The target is a transcriptional regulator from Actinomycetes.

Target sequence: MSSSSAARRDAELENGGLDACEALSEPLSRVMVLLGRRWAGVVLSTLLHGPAYFNELKRRIPAISDRVLNDRLIEFAELGLVTRTIVDQGRVRVQYALTDHGAALRPAITELTRWAEEHLSPDE

Starting minibinder: SKETRVLIALDEAWTDFIQALLRRLREAVASGEATPEEVARIVRETLRAYVERVRRILREAAQ

Structure prediction before any mutation:
């Protein structure tokens, strides 16, 4: 019985029961892991307002360290949500901007906010 | 500064929200209880707590 139960569970995992649920959530899970890291949400929110240079992001987030800001930007870039552009106007600087994929997160965030305002009644 | 403390509090509320949501969804999937109704309940409850926390942070900052 126990070996038969273990074999059945392994087959269910491979045939898409729990595996299908995990697969359906896997891209969302990766984005959520990043968004749950310190300062990630604030960096994303700042870039939703437009492209920014590294020092501009630092000024908007005074408590963030250079290393943490750089790590967040690299992680966003690895997921295809942020891109780097080299800008040369007398000085060479790196500008960060959301990709189309990154900017597509704005409607999702907006709908969550709207839903919360409509369905999570505060003490109005 | 006051603005910096507010930003830290908002970031903590956001990260706690996302981490709690991810944890609860993963647990529902692992237990085999990730029905659409259970997922909706988890999202609603976790989001409500987050919204209430954000409103409290902003209210206290306005004082």
């Amino acid at each position: 019985m126990s070996s038969s139960s273990a074999a059945r569970r392994d087959a269910e995992l491979e045939n898409g029961g729990l595996d299908a649920c995990e697969a359906l959530s896997e891209p969302l899970s990766r984005v959520m892991v990043l968004l749950g890291r310190r300062w990630a949400g604030v960096v994303l929110s700042t870039l939703l307002h437009g492209p920014a240079y590294f020092n501009e992001l630092k000024r908007r987030i005074p408590a963030i360290s250079d290393r943490v800001l750089n790590d967040r930007l690299i992680e966003f870039a690895e997921l295809g949500l942020v891109t780097r552009t080299i800008v040369d106007q007398g000085r060479v600087r790196v500008q960060y901007a959301l990709t189309d994929h990154g900017a597509a997160l704005r409607p999702a965030i907006t709908e969550l906010t709207r839903w919360a305002e409509e369905h999570l009644s505060p003490d109005e | 500064s006051k603005e910096t403390r507010v930003l830290i509090a908002l970031d903590e509320a956001w990260t706690d929200f996302i981490q709690a949501l991810l944890r609860r969804l993963r647990e529902a999937v692992a237990s085999g209880e990730a029905t659409p109704e259970e997922v909706a309940r988890i999202v609603r409850e976790t989001l409500r707590a987050y919204v209430e926390r954000v409103r409290r942070i902003l209210r206290e900052a306005a004082q």

All structures and binding effects described here are computed predictions, not measurements.

## Mutant 1

Q: Binder D11 contacts target R38 and W39 and hydrogen-bonds to the W39 backbone, while binder L22 lies against target S29, M32 and V33. What do D11→E and L22→M do together?

A: Predicted affinity decreases sharply, and the binder cannot be placed reliably. The longer side chains may fit poorly, though either could be responsible. The starting design remains the reference, meaning the best so far.

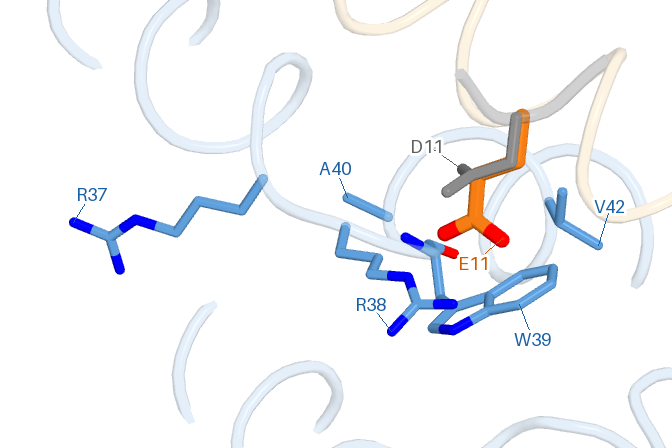
D11→E near target R38 and W39, with the old side chain gray, the new one orange and target residues blue. Throughout, dashed lines are the polar contacts of just the one model drawn; the text follows the consensus of the predictions, so the two can differ.

## Mutant 2

Q: Binder E52, in helix 2, has no stable target contact. Does E52→R matter?

A: It is predicted to strengthen binding and joins the reference. R52 also lacks a stable partner, and binder L22 loses target S29, so the contacts do not explain the gain.

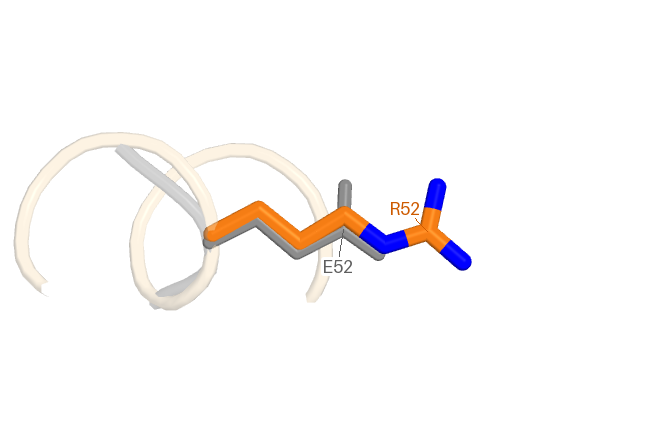
E52→R, with no target residue close enough to draw.

## Mutant 3

Q: Binder L21 rests on target M32, and binder R55 grazes target L120 and S121. How does L21→Y with R55→Q fare?

A: It comes out far behind in the prediction, without a dependable bound structure. Tyrosine may be too bulky beside target M32, but its effect is not isolated.

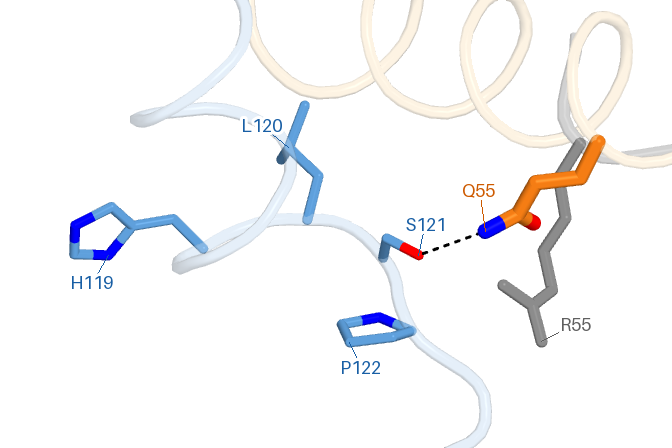
R55→Q near target L120, S121 and P122.

## Mutant 4

Q: Binder T4 brushes target A63, and binder V51 sits against target L120. What follows from T4→S and V51→T?

A: Predicted affinity decreases. S4 only skims target P62, and T51 lightly touches target A116 and L120. A hydroxyl may suit that nonpolar patch poorly, although either substitution could contribute.

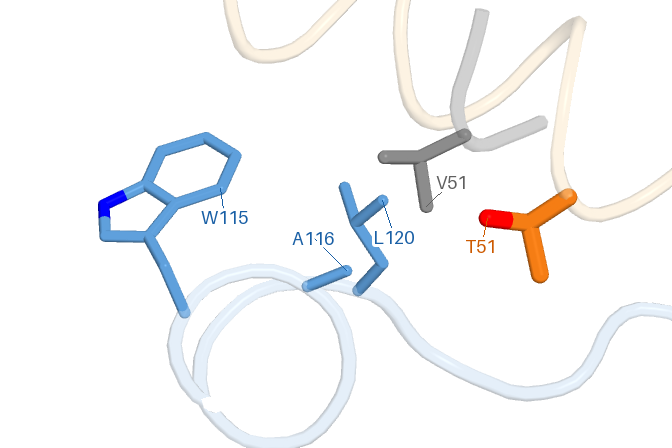
V51→T near target W115, A116 and L120.

## Mutant 5

Q: Binder A62, near the end of helix 2, makes no lasting target contact. What does A62→T do?

A: Predicted affinity is about the same, and the reference stands. T62 also stays clear of the target, which probably explains why.

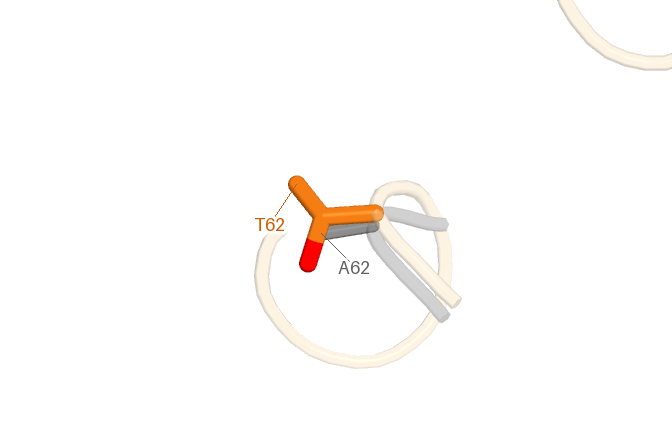
A62→T, with no target residue within drawing range.

## Mutant 6

Q: Binder A34, in the loop between the helices, has no consistent partner. What is the effect of A34→G?

A: Predicted affinity increases, and the substitution is kept. G34 forms a backbone-to-backbone hydrogen bond with target A20, perhaps because glycine allows a conformation that alanine resists. Binder W14 and P36 gain packing against target L35 and D19 respectively, while binder R26 loses its hydrogen bond to target S29.

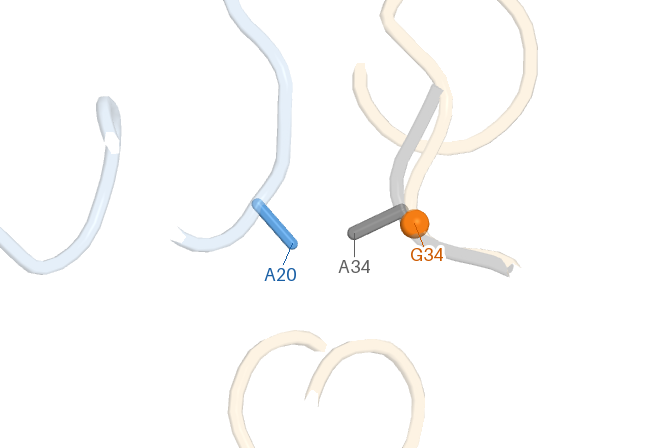
A34→G beside target A20.

## Mutant 7

Q: Binder L25, in helix 1, meets target L24. How does L25→W compare?

A: This mutant is expected to be a much weaker binder. W25 still meets L24, but binder R26 loses that residue, and binder V29 loses target A20 and C21. Although binder P36 picks up C21, the large ring seems to push neighboring contacts apart.

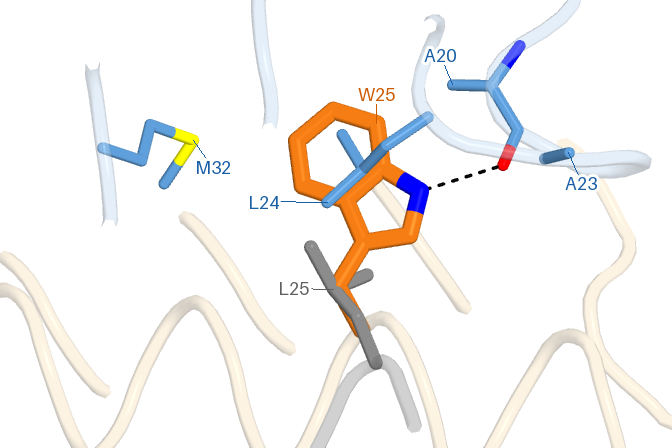
L25→W near target A20, A23, L24 and M32.

## Mutant 8

Q: Binder L7 nestles among target W39, V42 and I61. What happens with L7→I?

A: The prediction is essentially level, so the reference keeps leucine. Of the three partners, I7 retains only W39, suggesting that a nonpolar contact there may be enough.

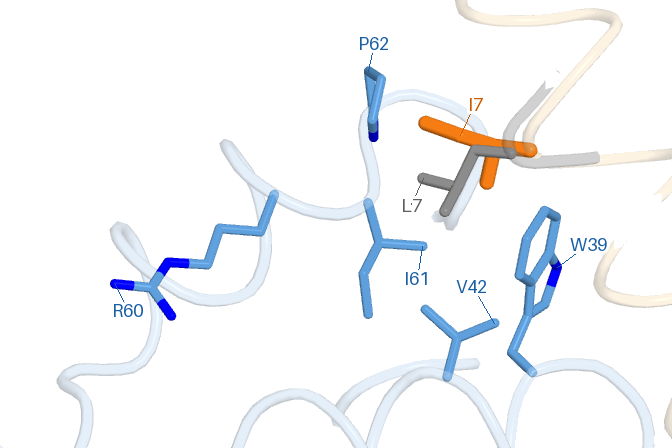
L7→I near target W39, V42 and I61.

## Mutant 9

Q: Binder L21 contacts target M32. What does L21→W do by itself?

A: It is predicted to weaken binding greatly. W21 keeps M32, but helix 2 changes partners: binder R44 and L47 gain target L120 and A116, while binder R52 and R55 lose target E124 and P122. Together with the tyrosine mutant, this suggests there is too little room for an aromatic ring.

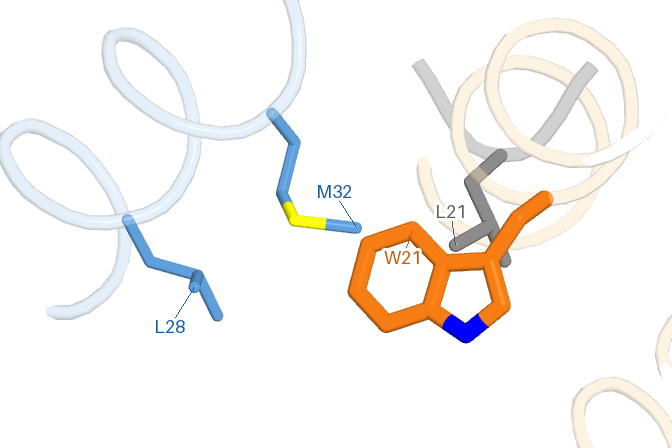
L21→W near target L28 and M32.

## Mutant 10

Q: Binder E37 forms a salt bridge with target R9. How does E37→D fare?

A: Predicted affinity hardly moves, and the reference is unchanged. The shorter D37 has no stable target contact, so the salt bridge probably contributes little.

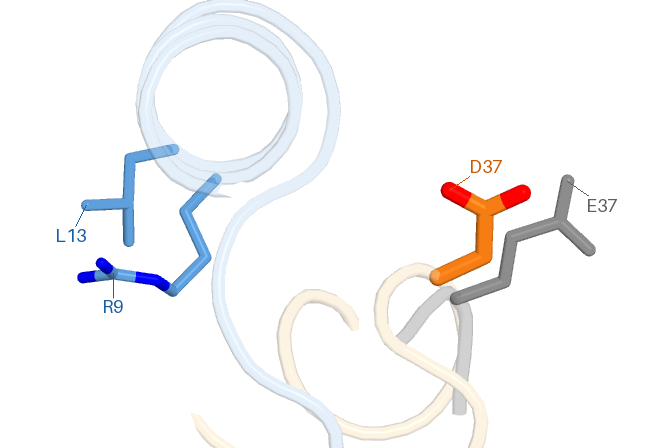
E37→D near target R9 and L13.

## Mutant 11

Q: Binder L7 touches target W39, V42 and I61, and binder R48 lies along target L120. What comes of L7→E with R48→S?

A: Predicted affinity decreases steeply, and no trustworthy binding arrangement emerges. Placing a charge in the hydrophobic patch is a plausible cause, but the loss of binder R48 may also matter.

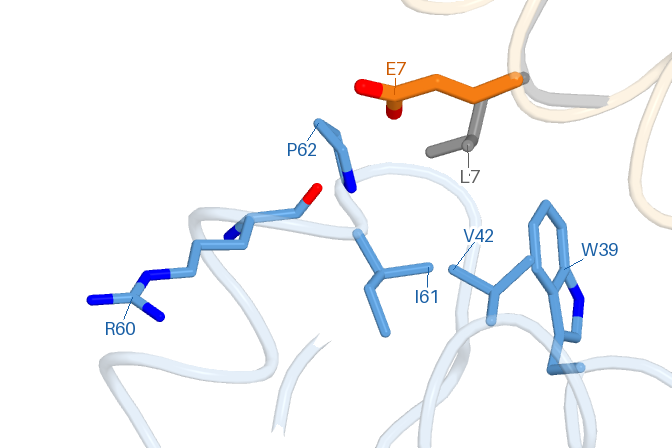
L7→E near target W39, V42 and I61.

## Mutant 12

Q: Binder T4 makes glancing contact with target P62 and A63. What does T4→L do?

A: The mutant comes out behind in the prediction. L4 only brushes A63, and binder I8 loses its contact with that residue. Leucine may disturb its neighbor without adding useful packing.

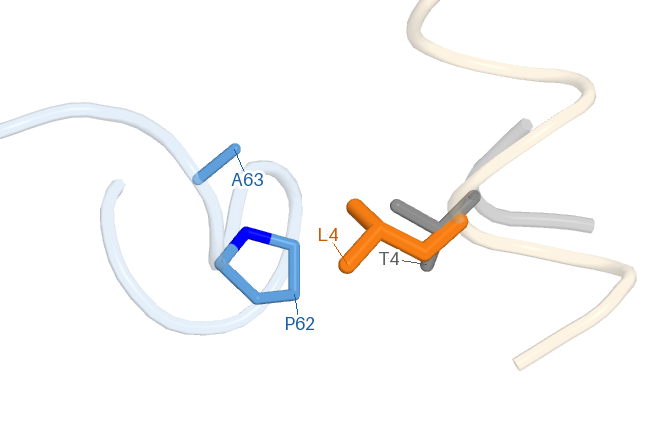
T4→L near target P62 and A63.

## Mutant 13

Q: Binder L25 sits against target L24. What is the result of L25→K?

A: A far weaker binder is expected. K25 keeps the contact and hydrogen-bonds to the L24 backbone, but the binder shifts. Despite a few new contacts, binder L7 loses target V42 and I61, and binder D11 also loses V42. Both this and the tryptophan result suggest that the site prefers a medium-sized nonpolar side chain.

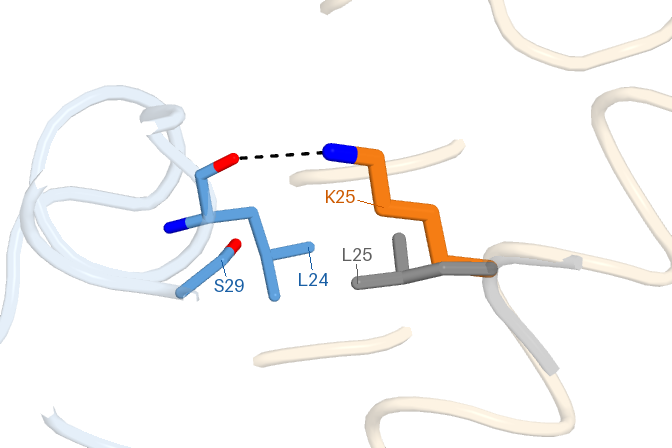
L25→K near target L24 and S29.

## Mutant 14

Q: Binder L22 contacts target M32 and V33. Binder R55 touches target P122 and hydrogen-bonds to the backbone of target S121. How do L22→M and R55→M fare together?

A: They are predicted to weaken binding. M22 trades V33 for target L24, while M55 keeps P122 but loses the hydrogen bond, which its side chain cannot donate. Either change could account for the decline.

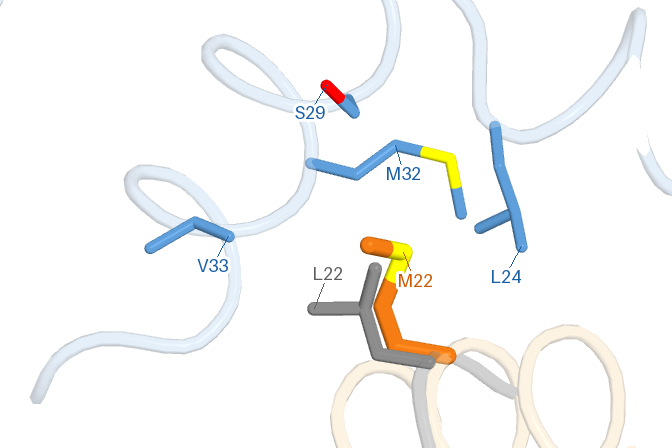
L22→M near target L24, M32 and V33.

## Mutant 15

Q: Binder I18 covers target M32, L35 and G36, and binder R44 grazes target W115. What do I18→L and R44→A do?

A: Predicted affinity decreases. L18 loses M32, although A44 settles against W115 and binder R55 gains a hydrogen bond to the backbone of target E124. Isoleucine's shape may fit better, but neither substitution is tested alone.

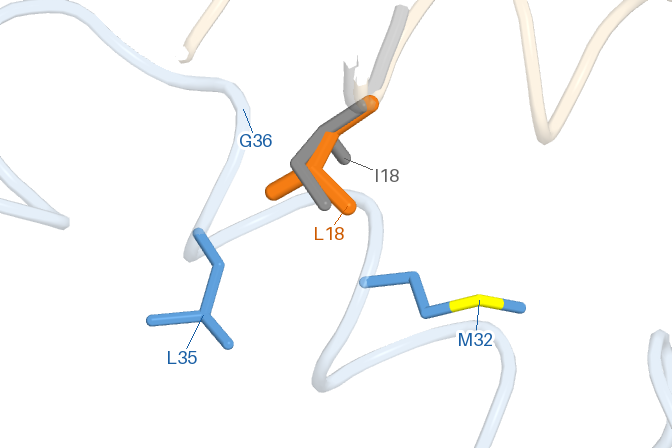
I18→L near target M32, L35 and G36.

## Mutant 16

Q: Binder W14 lies against target L35 and G41 and hydrogen-bonds to the L35 backbone. What happens with W14→R?

A: The mutant falls far behind in the prediction, and its placement is uncertain. Arginine can donate hydrogen bonds, but probably cannot replace the broad nonpolar face of tryptophan.

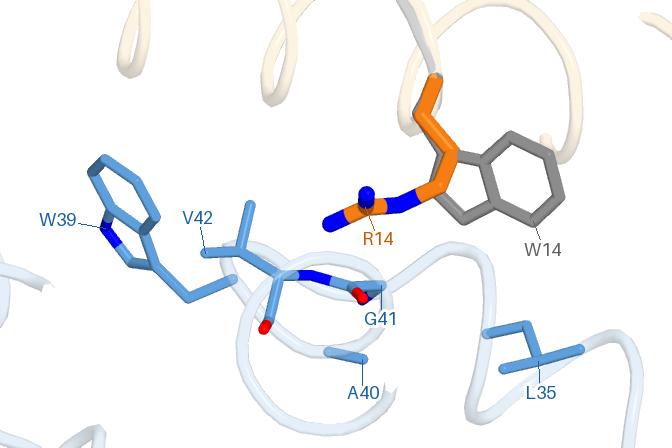
W14→R near target L35, W39 and G41.

## Mutant 17

Q: Binder P36 touches target G17, L18 and D19, and binder R44 skims target W115. What follows from P36→R with R44→E?

A: The pair comes out ahead in the prediction and is kept. R36 retains those partners and adds contact with target G16, a hydrogen bond to the G17 backbone and a salt bridge with target E22. E44 rests against W115, while binder R55 loses target P122. Arginine plausibly suits the acidic stretch it meets, but the gain cannot be assigned to one substitution.

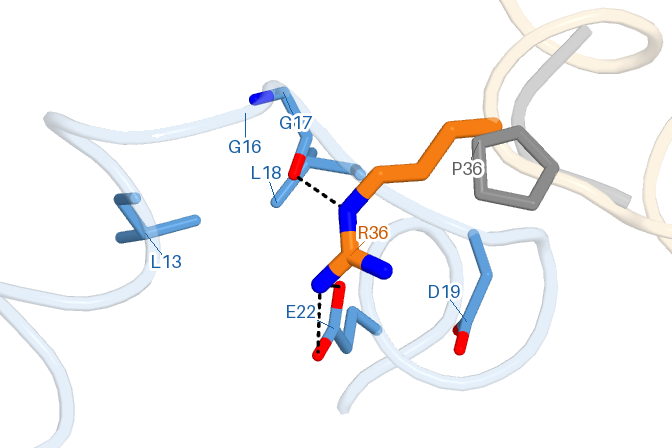
P36→R near target G16, G17, L18, D19 and E22.

## The final design and what the target favors

Mutant 17 is the best design overall. It carries A34→G, P36→R, R44→E and E52→R, and is expected to be a much stronger binder than the starting design.

Final sequence: SKETRVLIALDEAWTDFIQALLRRLREAVASGEGTREEVARIVEETLRAYVRRVRRILREAAQ

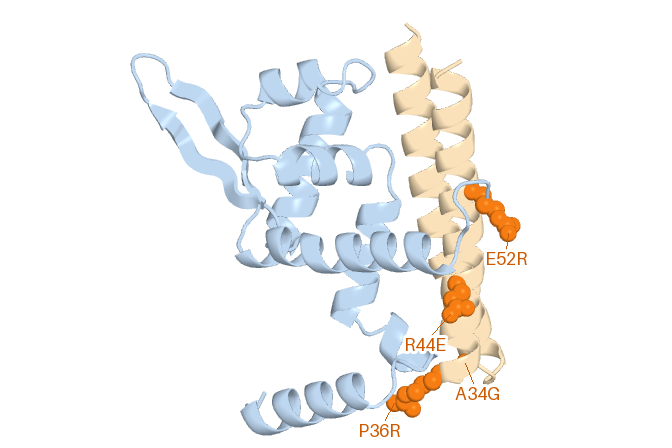
The final complex, with the target pale blue, the binder pale orange and side chains that differ from the start as orange spheres.

The predictions favor a largely nonpolar face on binder helix 1. It has tryptophan at 14 against target L35 and G41, leucine or isoleucine at 7 against target W39, and leucines at 21 and 25 against target M32 and L24. Binder D11, I18 and L22 also appear worth keeping, though they change only in paired substitutions.

Near the binder's turn, glycine is favored at 34, where it bonds to the backbone of target A20. Arginine at 36, beside target E22, is favored together with glutamate at 44. Farther along helix 2, binder L47 and V51 cover target L112, W115, A116 and L120. Binder R48, R52 and R55 all reach target E124 in the final model, although only position 52 is tested alone.

The predictions disfavor aromatic rings at binder positions 21 and 25, lysine at 25, arginine at 14 and leucine at 4. Less certainly, they also argue against a negative charge at 7 and a polar side chain at 51.